A largely helical surface on which lysines and carboxylates lie side by side, interrupted by a few aliphatic side chains, poses an awkward chemical problem. A binder must complement charges of both signs and cover the nonpolar groups without stranding a charge away from water. Such a surface, on an HPt domain-containing protein from Bacteriovoracales, was the target for a series of antibody Fv variants. All structures and binding outcomes described here were computational predictions, and none came from an assay.

Target sequence: MESFTVEIDIDLEDIVPGFLENRRNDIVDLESFYEKREYLELERIGHKVSGSSGGYGFHQLGKIAKAIELVAQEKKDDELSKLIDDFKSYVENVQVSFVKVG

Starting Fv: VH: EVQLVQSGAEVKKPGSSVKVSCKASGYTFPSYRISWVRQAPGQGLEWMGEILPSVDLTYYAQKFQGRVTITADESTSTAYMELSSLRSEDTAVYYCARSNPSDPEALAYWGQGTLVTVSS VL: NFMLTQPHSVSESPGKTVTISCTRSSGSYSSNKFQWYQQRPGSAPTTVIYRNDKRFSGVPDRFSGSIDSSSNSASLTISGLKTEDEADYYCQSYDRTTSPLVFGGGTKLTVL

Computed backbone of the complex, before any changes:
């Protein structure tokens, strides 16, 4: 298990912890919806997270979430499983360094 | 049918860069991962990294992080691997390979390989 | 972060059965996804087995794969061995902690 650091604008310091907590809750939902093959719900979470992650600076998470959205539309179960694991790994291992963006 | 056709052999000097192309046909290019795998003369297979073109999602092997860049051009259905700061030990055949839709951790279709020779 | 260990070479006579082993150096195969590739001299690899025991399209049924969770290992078995099976064979697995594909060192199969 390897942690990694993302540099995020210090102006977002107050809201980033809440954003990440919501993503931890999304992991539970993603795993549950995948088990039940609820593709529309997987697509919805993928869409939601892909649309918001960039604004916080979590660009790689946004790409993973967009991939979940597209792959859920195609019902590619094995790709979905891998992407959900990638989502979980990202959220569990990301460390945030707040920096002044100049 | 799925085909991956790679660019031709290259001879490079140490310290330079090489960019190998992999043109895909026979499937929906953006929807499947492309991996790059190399094989030094007389040696085994070594995974370098991958891309999912639809979202530009890349992963790199730690050994190559900082020297390798994998990209894709959806308009031409072509993936690229660029390796910089070349050394003699980078002499190898470089393969592109497309993931298996039944198991994205497996490689299903392979390009013909591109020999890159690094010599002074 | 792990290594896959294969015998360097194996040999067997036509018509016989050979088994090529692949052992993971650490951890558990709890996800247990294991692939096998064949590479004939001068050629690109081709896929033989994926997801432990699934034959890729066009692969003869005399090729089979298996895993042994107790020893963190996988095996490729080739029955009814033919001279055309003479090749290098690579196992491959996935390192979920670092996300790379990991290859074994390869096994040269000689058919005598």
């Amino acid at each position: 298990m390897e942690s990694f650091t993302v540099e995020i604008d210090i102006d977002l310091e107050d809201i980033v912890p809440g954003f990440l907590e919501n993503r931890r809750n999304d992991i539970v939902d993603l795993e549950s919806f995948y088990e039940k093959r609820e593709y529309l719900e997987l697509e919805r979470i993928g869409h939601k997270v892909s649309g918001s992650s960039g604004g916080y600076g979590f660009h790689q998470l946004g790409k993973i979430a967009k991939a979940i959205e597209l792959v859920a539309q195609e019902k590619k179960d094995d790709e979905l499983s891998k992407l959900i694991d990638d989502f979980k790994s990202y959220v569990e291992n990301v460390q945030v360094s707040f920096v002044k963006v100049g | 049918e799925v085909q991956l056709v790679q660019s031709g052999a290259e001879v490079k000097k140490p310290g330079s860069s090489v960019k190998v192309s992999c043109k895909a046909s026979g499937y929906t290019f953006p929807s499947y991962r492309i991996s790059w795998v190399r094989q030094a003369p007389g040696q085994g297979l070594e995974w370098m990294g991958e891309i999912l073109p639809s979202v530009d999602l890349t992963y790199y092997a730690q050994k190559f992080q900082g020297r390798v860049t994998i990209t894709a051009d959806e308009s031409t259905s072509t993936a690229y691997m660029e390796l910089s700061s070349l050394r003699s030990e980078d002499t190898a055949v470089y393969y592109c390979a497309r993931s298996n839709p039944s198991d994205p951790e497996a490689l299903a279709y392979w390009g013909q390989g591109t020999l890159v020779t690094v010599s002074s | 972060n792990f290594m896959l260990t294969q015998p360097h070479s194996v040999s067997e006579s036509p018509g016989k059965t050979v088994t090529i082993s692949c052992t993971r150096s650490s951890g558990s195969y709890s996800s247990n996804k294991f692939q096998w590739y064949q590479q004939r001299p001068g050629s690109a690899p081709t896929t033989v087995i994926y997801r432990n025991d699934k034959r890729f399209s066009g692969v003869p049924d005399r090729f089979s794969g298996s895993i042994d969770s107790s020893s963190n290992s996988a095996s490729l078995t080739i029955s009814g061995l033919k001279t055309e099976d003479e090749a290098d064979y690579y196992c491959q697995s996935y390192d979920r902690t670092t996300s790379p594909l990991v290859f074994g060192g390869g096994t040269k199969l000689t058919v005598l």

Residues were numbered sequentially along each chain, not by an antibody scheme; binder residues are marked VH or VL, and all others belong to the target. Each variant was built on, and compared with, the baseline, meaning the best design up to that point.

## Variant 1: VL Thr98

Our model suggested that changing VL threonine 98 to phenylalanine did not affect recognition of the target. This CDR-L3 threonine had grazed target Glu2, whereas the ring lay against Met1, and VL Arg96 gained a hydrogen bond to Ser81. These contacts apparently added little, and the starting Fv remained the baseline.

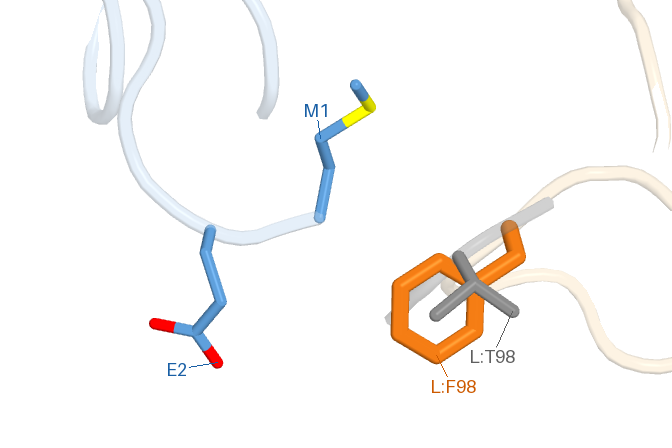
VL threonine 98 (gray) to phenylalanine (orange), with target Met1 and Glu2 in blue. Dashes in these pictures mark polar contacts in a single prediction; a bond that most other predictions lack is treated as absent in the text.

## Variant 2: VL Tyr94 and Thr98

Changing VL tyrosine 94 to lysine and VL threonine 98 to arginine left predicted binding about as potent as the baseline's. Within CDR-L3, VL Arg98 reached target Phe4 and Ser89, but VL Lys94 replaced a hydrogen bond to Lys82 with a nearby like charge. Gain and loss may have cancelled, and neither substitution was kept.

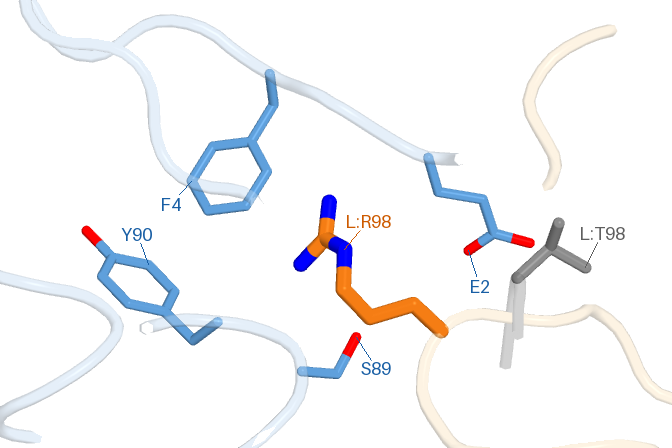
VL threonine 98 to arginine near target Phe4 and Ser89, with the old binder superposed on the new pose.

## Variant 3: VH Arg33

With VH arginine 33 changed to tryptophan, the modelled complex seemed far more loosely bound. The CDR-H1 arginine had formed a salt bridge with target Glu79 and rested against Lys82 despite their shared charge. The variant could not be placed reliably, plausibly because a bulky, neutral indole cannot replace that ion pair.

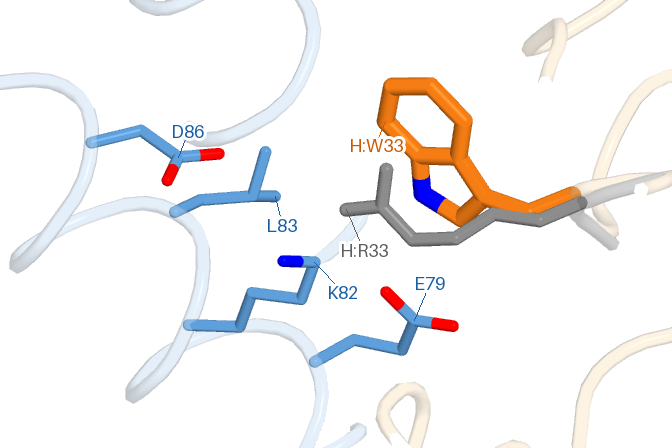
VH arginine 33 to tryptophan, overlaid on the baseline pose beside target Glu79 and Lys82.

## Variant 4: VL Arg96

The VL arginine 96 to leucine variant was predicted to be a much weaker binder than the baseline. From CDR-L3, the arginine had both lain against target Asp85 and formed a salt bridge with it. No dependable binding mode emerged for leucine, which suggested that nonpolar bulk alone was a poor partner for this carboxylate.

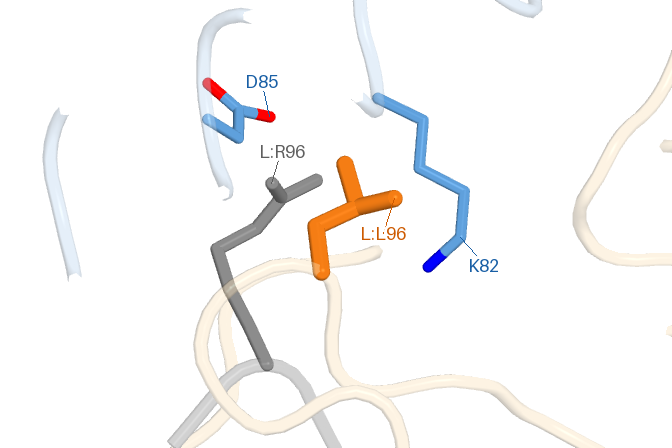
VL arginine 96 to leucine, overlaid on the baseline pose beside target Lys82 and Asp85.

## Variant 5: VH Tyr32 and Arg33

When VH tyrosine 32 was changed to arginine and VH arginine 33 to glutamine, the computed result was a large loss of binding. VH Tyr32 had made no persistent contact, and the new complex was poorly defined. Moving the positive charge one place along CDR-H1 apparently did not compensate for removing the partner of target Glu79.

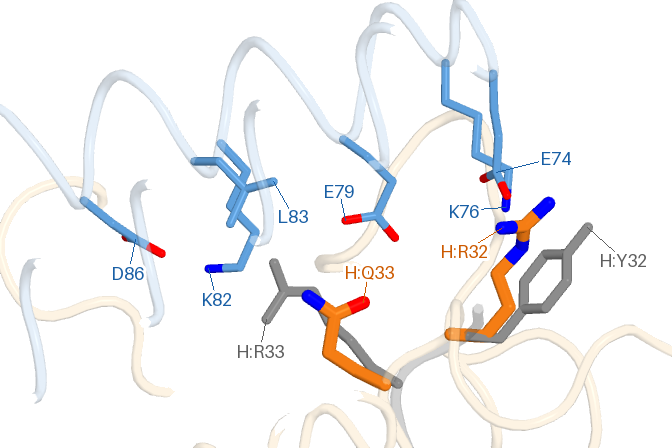
VH tyrosine 32 to arginine and arginine 33 to glutamine, overlaid on the baseline pose near target Lys76, Glu79 and Lys82.

## Variant 6: VH Val55

As for VH valine 55 to isoleucine, the Fv ended up binding far worse in the model. This CDR-H2 valine had nestled against target Lys66 and Ala67. One extra methylene may have been too much for a close fit against the helix, although the variant's pose was too uncertain to establish a clash.

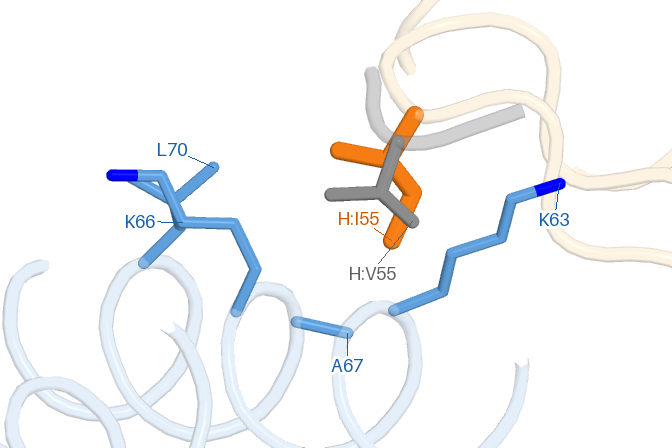
VH valine 55 to isoleucine, with target Lys63, Lys66, Ala67 and Leu70.

## Variant 7: VH Ser31 and Glu50

Our model suggested that changing VH serine 31 to glutamate and VH glutamate 50 to aspartate hindered recognition. In CDR-H1, glancing contacts with target Glu74 and Lys76 gave way to a salt bridge with Lys76, while the shorter CDR-H2 acid lost a marginal contact with Lys82. These contacts did not readily explain the decline.

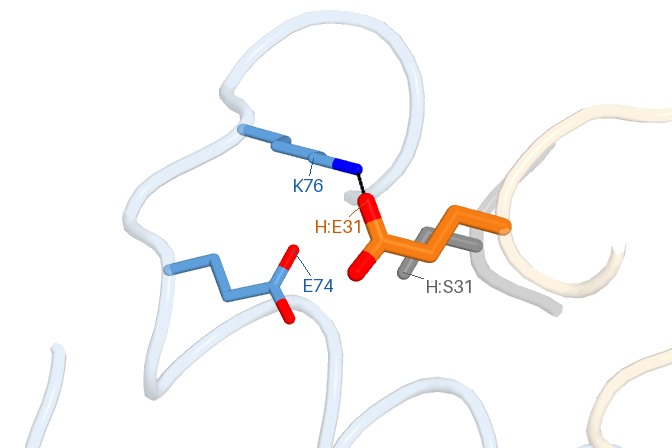
VH serine 31 to glutamate, with target Glu74 and Lys76.

## Variant 8: VH Leu52 and Tyr59

Changing VH leucine 52 to aspartate and VH tyrosine 59 to tryptophan rendered predicted binding far less potent. In CDR-H2, the leucine had brushed target Ala67, and the tyrosine had packed against and hydrogen-bonded to Asp86. No trustworthy structure resulted; either a charge beside a nonpolar residue or replacement of the phenol could have been responsible.

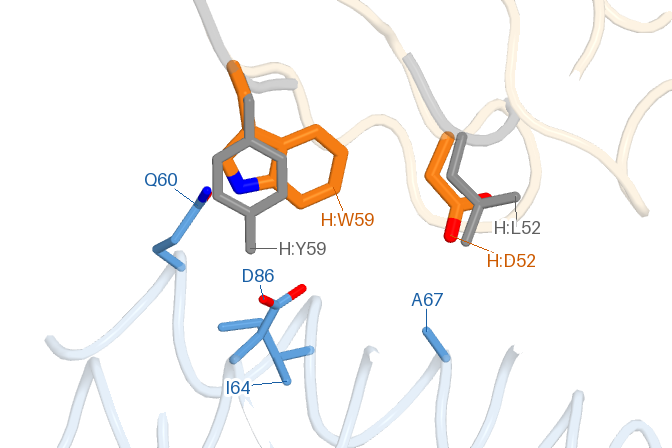
VH leucine 52 to aspartate and tyrosine 59 to tryptophan, overlaid on the baseline pose near target Ala67 and Asp86.

## Variant 9: VH Arg33 and Ser54

With VH arginine 33 changed to aspartate and VH serine 54 to methionine, the predicted complex seemed much more loosely bound. Its geometry was unresolved, but in the baseline pose the aspartate would face target Glu79 with a like charge. That fitted the earlier losses at VH Arg33, although the effect of methionine near Leu70 could not be separated.

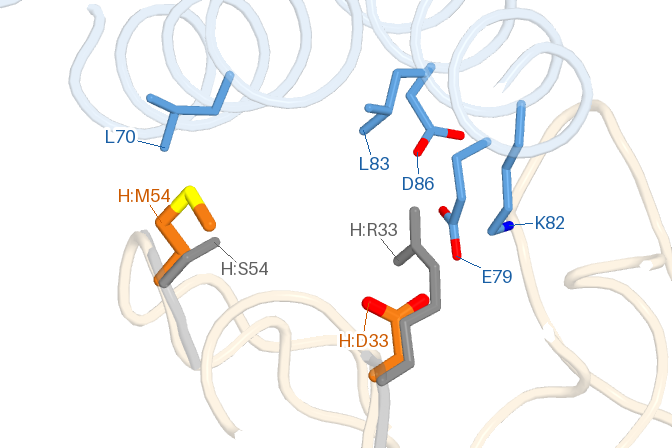
VH arginine 33 to aspartate and serine 54 to methionine, overlaid on the baseline pose near target Leu70 and Glu79.

## Variant 10: VH Ser54 and VL Thr97

The variant combining VH serine 54 to leucine with VL threonine 97 to glycine was a stronger predicted binder than the baseline. The CDR-H2 serine had only skimmed target Leu70, whereas leucine packed against it, presumably burying nonpolar surface. In CDR-L3, a faint contact with Met1 gave way to light ones with Asp85, Asp86 and Ser89, and VH Arg33 gained a second salt bridge, to Asp86. Neither substitution was tested alone, and both entered the new baseline.

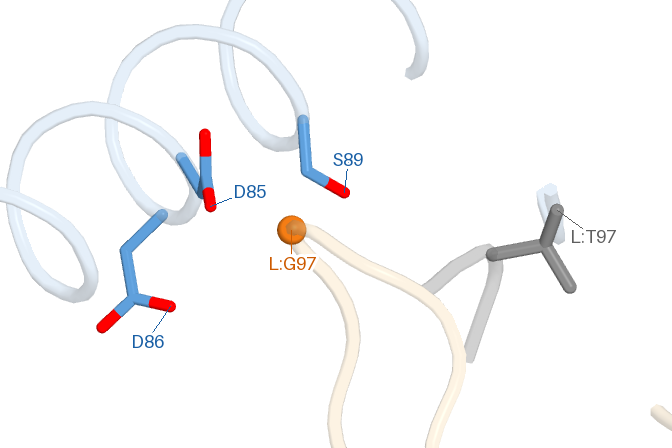
VL threonine 97 to glycine near target Asp85, Asp86 and Ser89, with the old binder superposed on the new pose.

## Variant 11: VH Val55 and VL Gly97

When VH valine 55 was changed to glutamine and VL glycine 97 to tyrosine, the predicted result was a severe loss of binding. The valine had sat against target Lys63, Lys66 and Ala67, and the glycine close to Asp85 and Asp86. Either larger side chain might have crowded its helix, but the model settled on no clear arrangement.

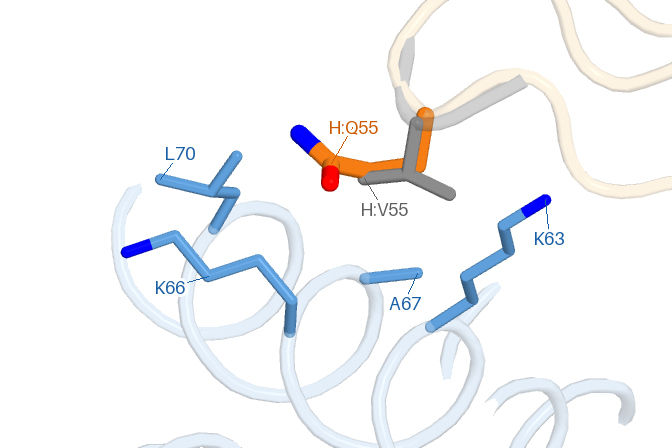
VH valine 55 to glutamine, with target Lys63, Lys66, Ala67 and Leu70.

## Variant 12: VH Ser31 and Tyr59

As for VH serine 31 to proline with VH tyrosine 59 to phenylalanine, the Fv ended up with worse computed binding. Each substitution removed a hydroxyl and its hydrogen bond, to target Lys76 and Asp86 respectively. Because the phenyl ring still lay against Asp86, the lost polar contacts were a likely cause, though proline might also have constrained CDR-H1.

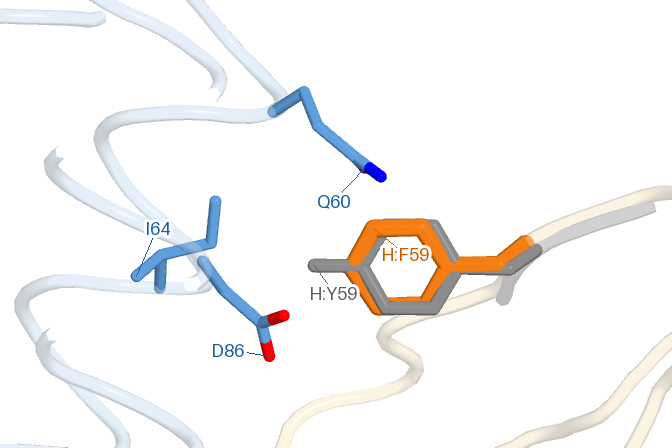
VH tyrosine 59 to phenylalanine, with target Gln60, Ile64 and Asp86.

## Variant 13: VH Asp56 and Leu57

Our model suggested that changing VH aspartate 56 to glycine and VH leucine 57 to tyrosine greatly hindered recognition. These CDR-H2 residues had supplied, respectively, a backbone hydrogen bond to target Lys63 and packing against Gln60 and Ile64. With no credible pose to inspect, a slackened loop and an oversized ring both remained possible causes.

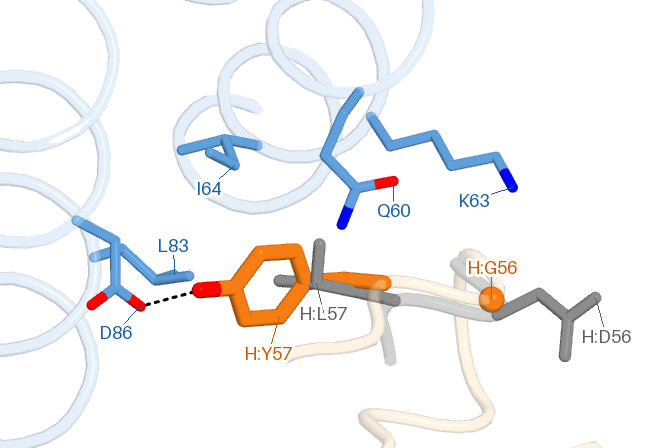
VH aspartate 56 to glycine and leucine 57 to tyrosine, with target Gln60, Lys63 and Ile64.

## Variant 14: VH Leu57

Changing VH leucine 57 to glutamate alone rendered the Fv far less potent in predicted binding. The variant could not be positioned with confidence. A carboxylate in place of the leucine would lie beside target Ile64, where the cost of shedding water probably outweighed any attraction to nearby Lys63.

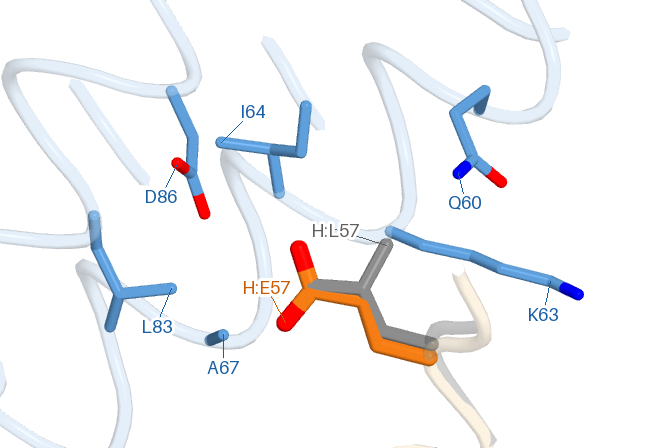
VH leucine 57 to glutamate, overlaid on the baseline pose near target Gln60, Lys63 and Ile64.

## Variant 15: VH Ser102 and VL Arg96

With VH serine 102 changed to leucine and VL arginine 96 to serine, the computed complex seemed far more loosely bound. The CDR-H3 position still only grazed target Asp78, while the salt bridge to Asp85 disappeared. New packing of VL Tyr94 against Lys82 did not compensate. In light of variant 4, losing the arginine was the likelier cause.

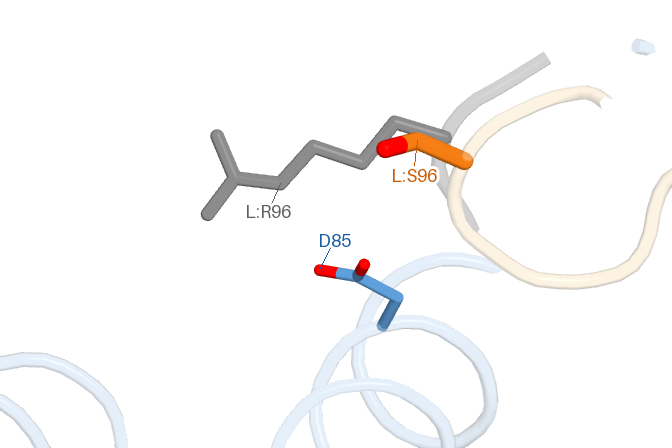
VL arginine 96 to serine, with target Asp85.

## Variant 16: VH Pro101 and VL Thr98

The variant pairing VH proline 101 to glycine with VL threonine 98 to phenylalanine was predicted to be a stronger binder than the baseline. Where threonine had scarcely reached target Ser89, the ring contacted Met1, Phe4, Ile64, Asp86, Ser89 and Tyr90, a largely nonpolar group suited to an aromatic partner. The CDR-H3 glycine, like the proline, only brushed Asp78. Since the same phenylalanine had been neutral in variant 1, it may have needed the adjacent VL Gly97, or VH Gly101 may have supplied the gain. Both substitutions were carried forward.

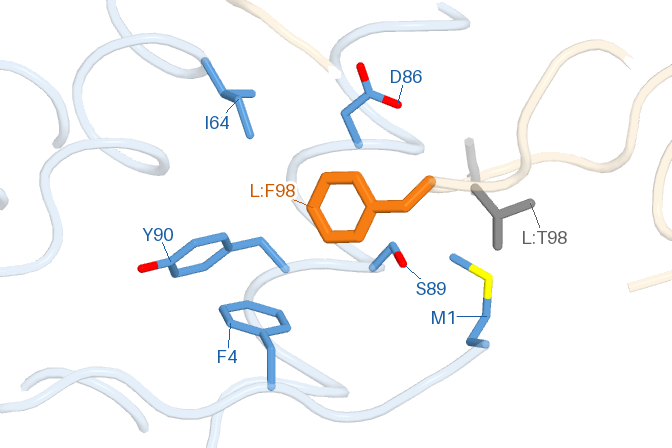
VL threonine 98 to phenylalanine, with target Met1, Phe4, Ile64, Asp86, Ser89 and Tyr90.

## Variant 17: VH Leu57

When VH leucine 57 was changed to histidine, the expected result was a large loss of binding. No well-defined complex was obtained. The flat, polar imidazole presumably could not reproduce the leucine's fit against target Gln60 and Ile64, consistent with the variants bearing tyrosine or glutamate there.

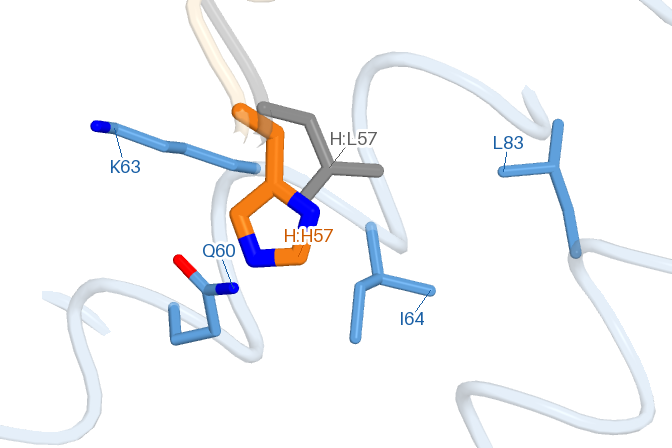
VH leucine 57 to histidine, overlaid on the baseline pose near target Gln60 and Ile64.

## Variant 18: VL Arg51

As for VL arginine 51 to glycine, the Fv ended up binding better in the model. CDR-L2 gave up its salt bridge to target Asp78 and VL Phe98 lost contact with Ile64, while the framework residue VL Asn1 gained a hydrogen bond to Glu2. These changes did not clearly account for the improvement, though an ion pair can cost as much in desolvation as it returns. The substitution was retained.

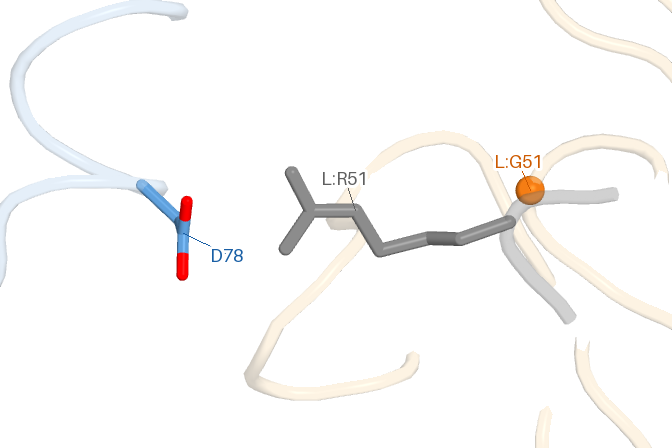
VL arginine 51 to glycine, with target Asp78.

## The resulting interface

Variant 18 was the best design overall and was predicted to bind far better than the starting Fv, through a confidently modelled interface. It carried VH serine 54 to leucine, VH proline 101 to glycine, VL arginine 51 to glycine, VL threonine 97 to glycine and VL threonine 98 to phenylalanine.

Final Fv: VH: EVQLVQSGAEVKKPGSSVKVSCKASGYTFPSYRISWVRQAPGQGLEWMGEILPLVDLTYYAQKFQGRVTITADESTSTAYMELSSLRSEDTAVYYCARSNGSDPEALAYWGQGTLVTVSS VL: NFMLTQPHSVSESPGKTVTISCTRSSGSYSSNKFQWYQQRPGSAPTTVIYGNDKRFSGVPDRFSGSIDSSSNSASLTISGLKTEDEADYYCQSYDRGFSPLVFGGGTKLTVL

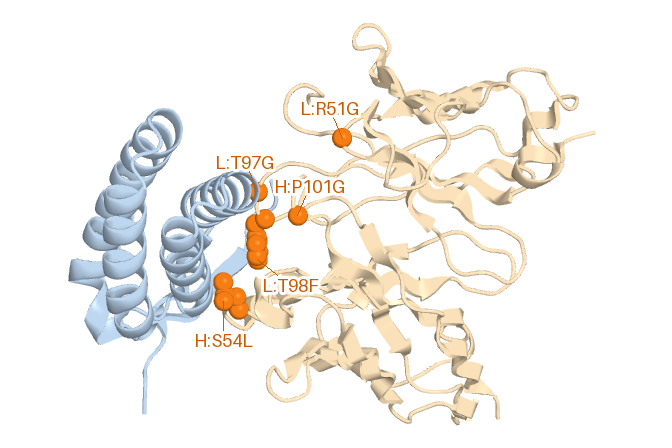
The whole final complex, with the target pale blue, the binder pale orange and the side chains that differ from the start as orange spheres.

The predictions favored arginines facing the target's acidic helix, with VH Arg33 bridging to Glu79 and Asp86, and VL Arg96 engaging Asp85 and Ser81. Hydroxyl groups at VH Ser31 and VH Tyr59, bonded to Lys76 and Asp86, also appeared useful, although neither position was varied alone. In CDR-H3, VH Pro104 covered Asp78, Glu79 and Lys82, and VH Glu105 paired with Lys82; both went untested.

Along the helix from Gln60 to Leu70, the predictions favored closely sized aliphatic side chains: VH Leu57 against Ile64, VH Val55 against Ala67 and, with less certain credit, VH Leu54 against Leu70. Backbone hydrogen bonds involving VH Asp56 and VH Thr58 accompanied this packing. In CDR-L3, the best designs combined VL Gly97 with an aromatic VL Phe98, although the ring's partners varied between models and it lay against Gln60 in the final one.

The changes to avoid, according to these predictions, were removal of VH Arg33 or VL Arg96, enlargement of VH Val55, and charged or aromatic replacements for VH Leu57. Salt bridges were not favored for their own sake, since predicted binding fell in a variant that added one to Lys76 and rose in the variant that gave up the one to Asp78.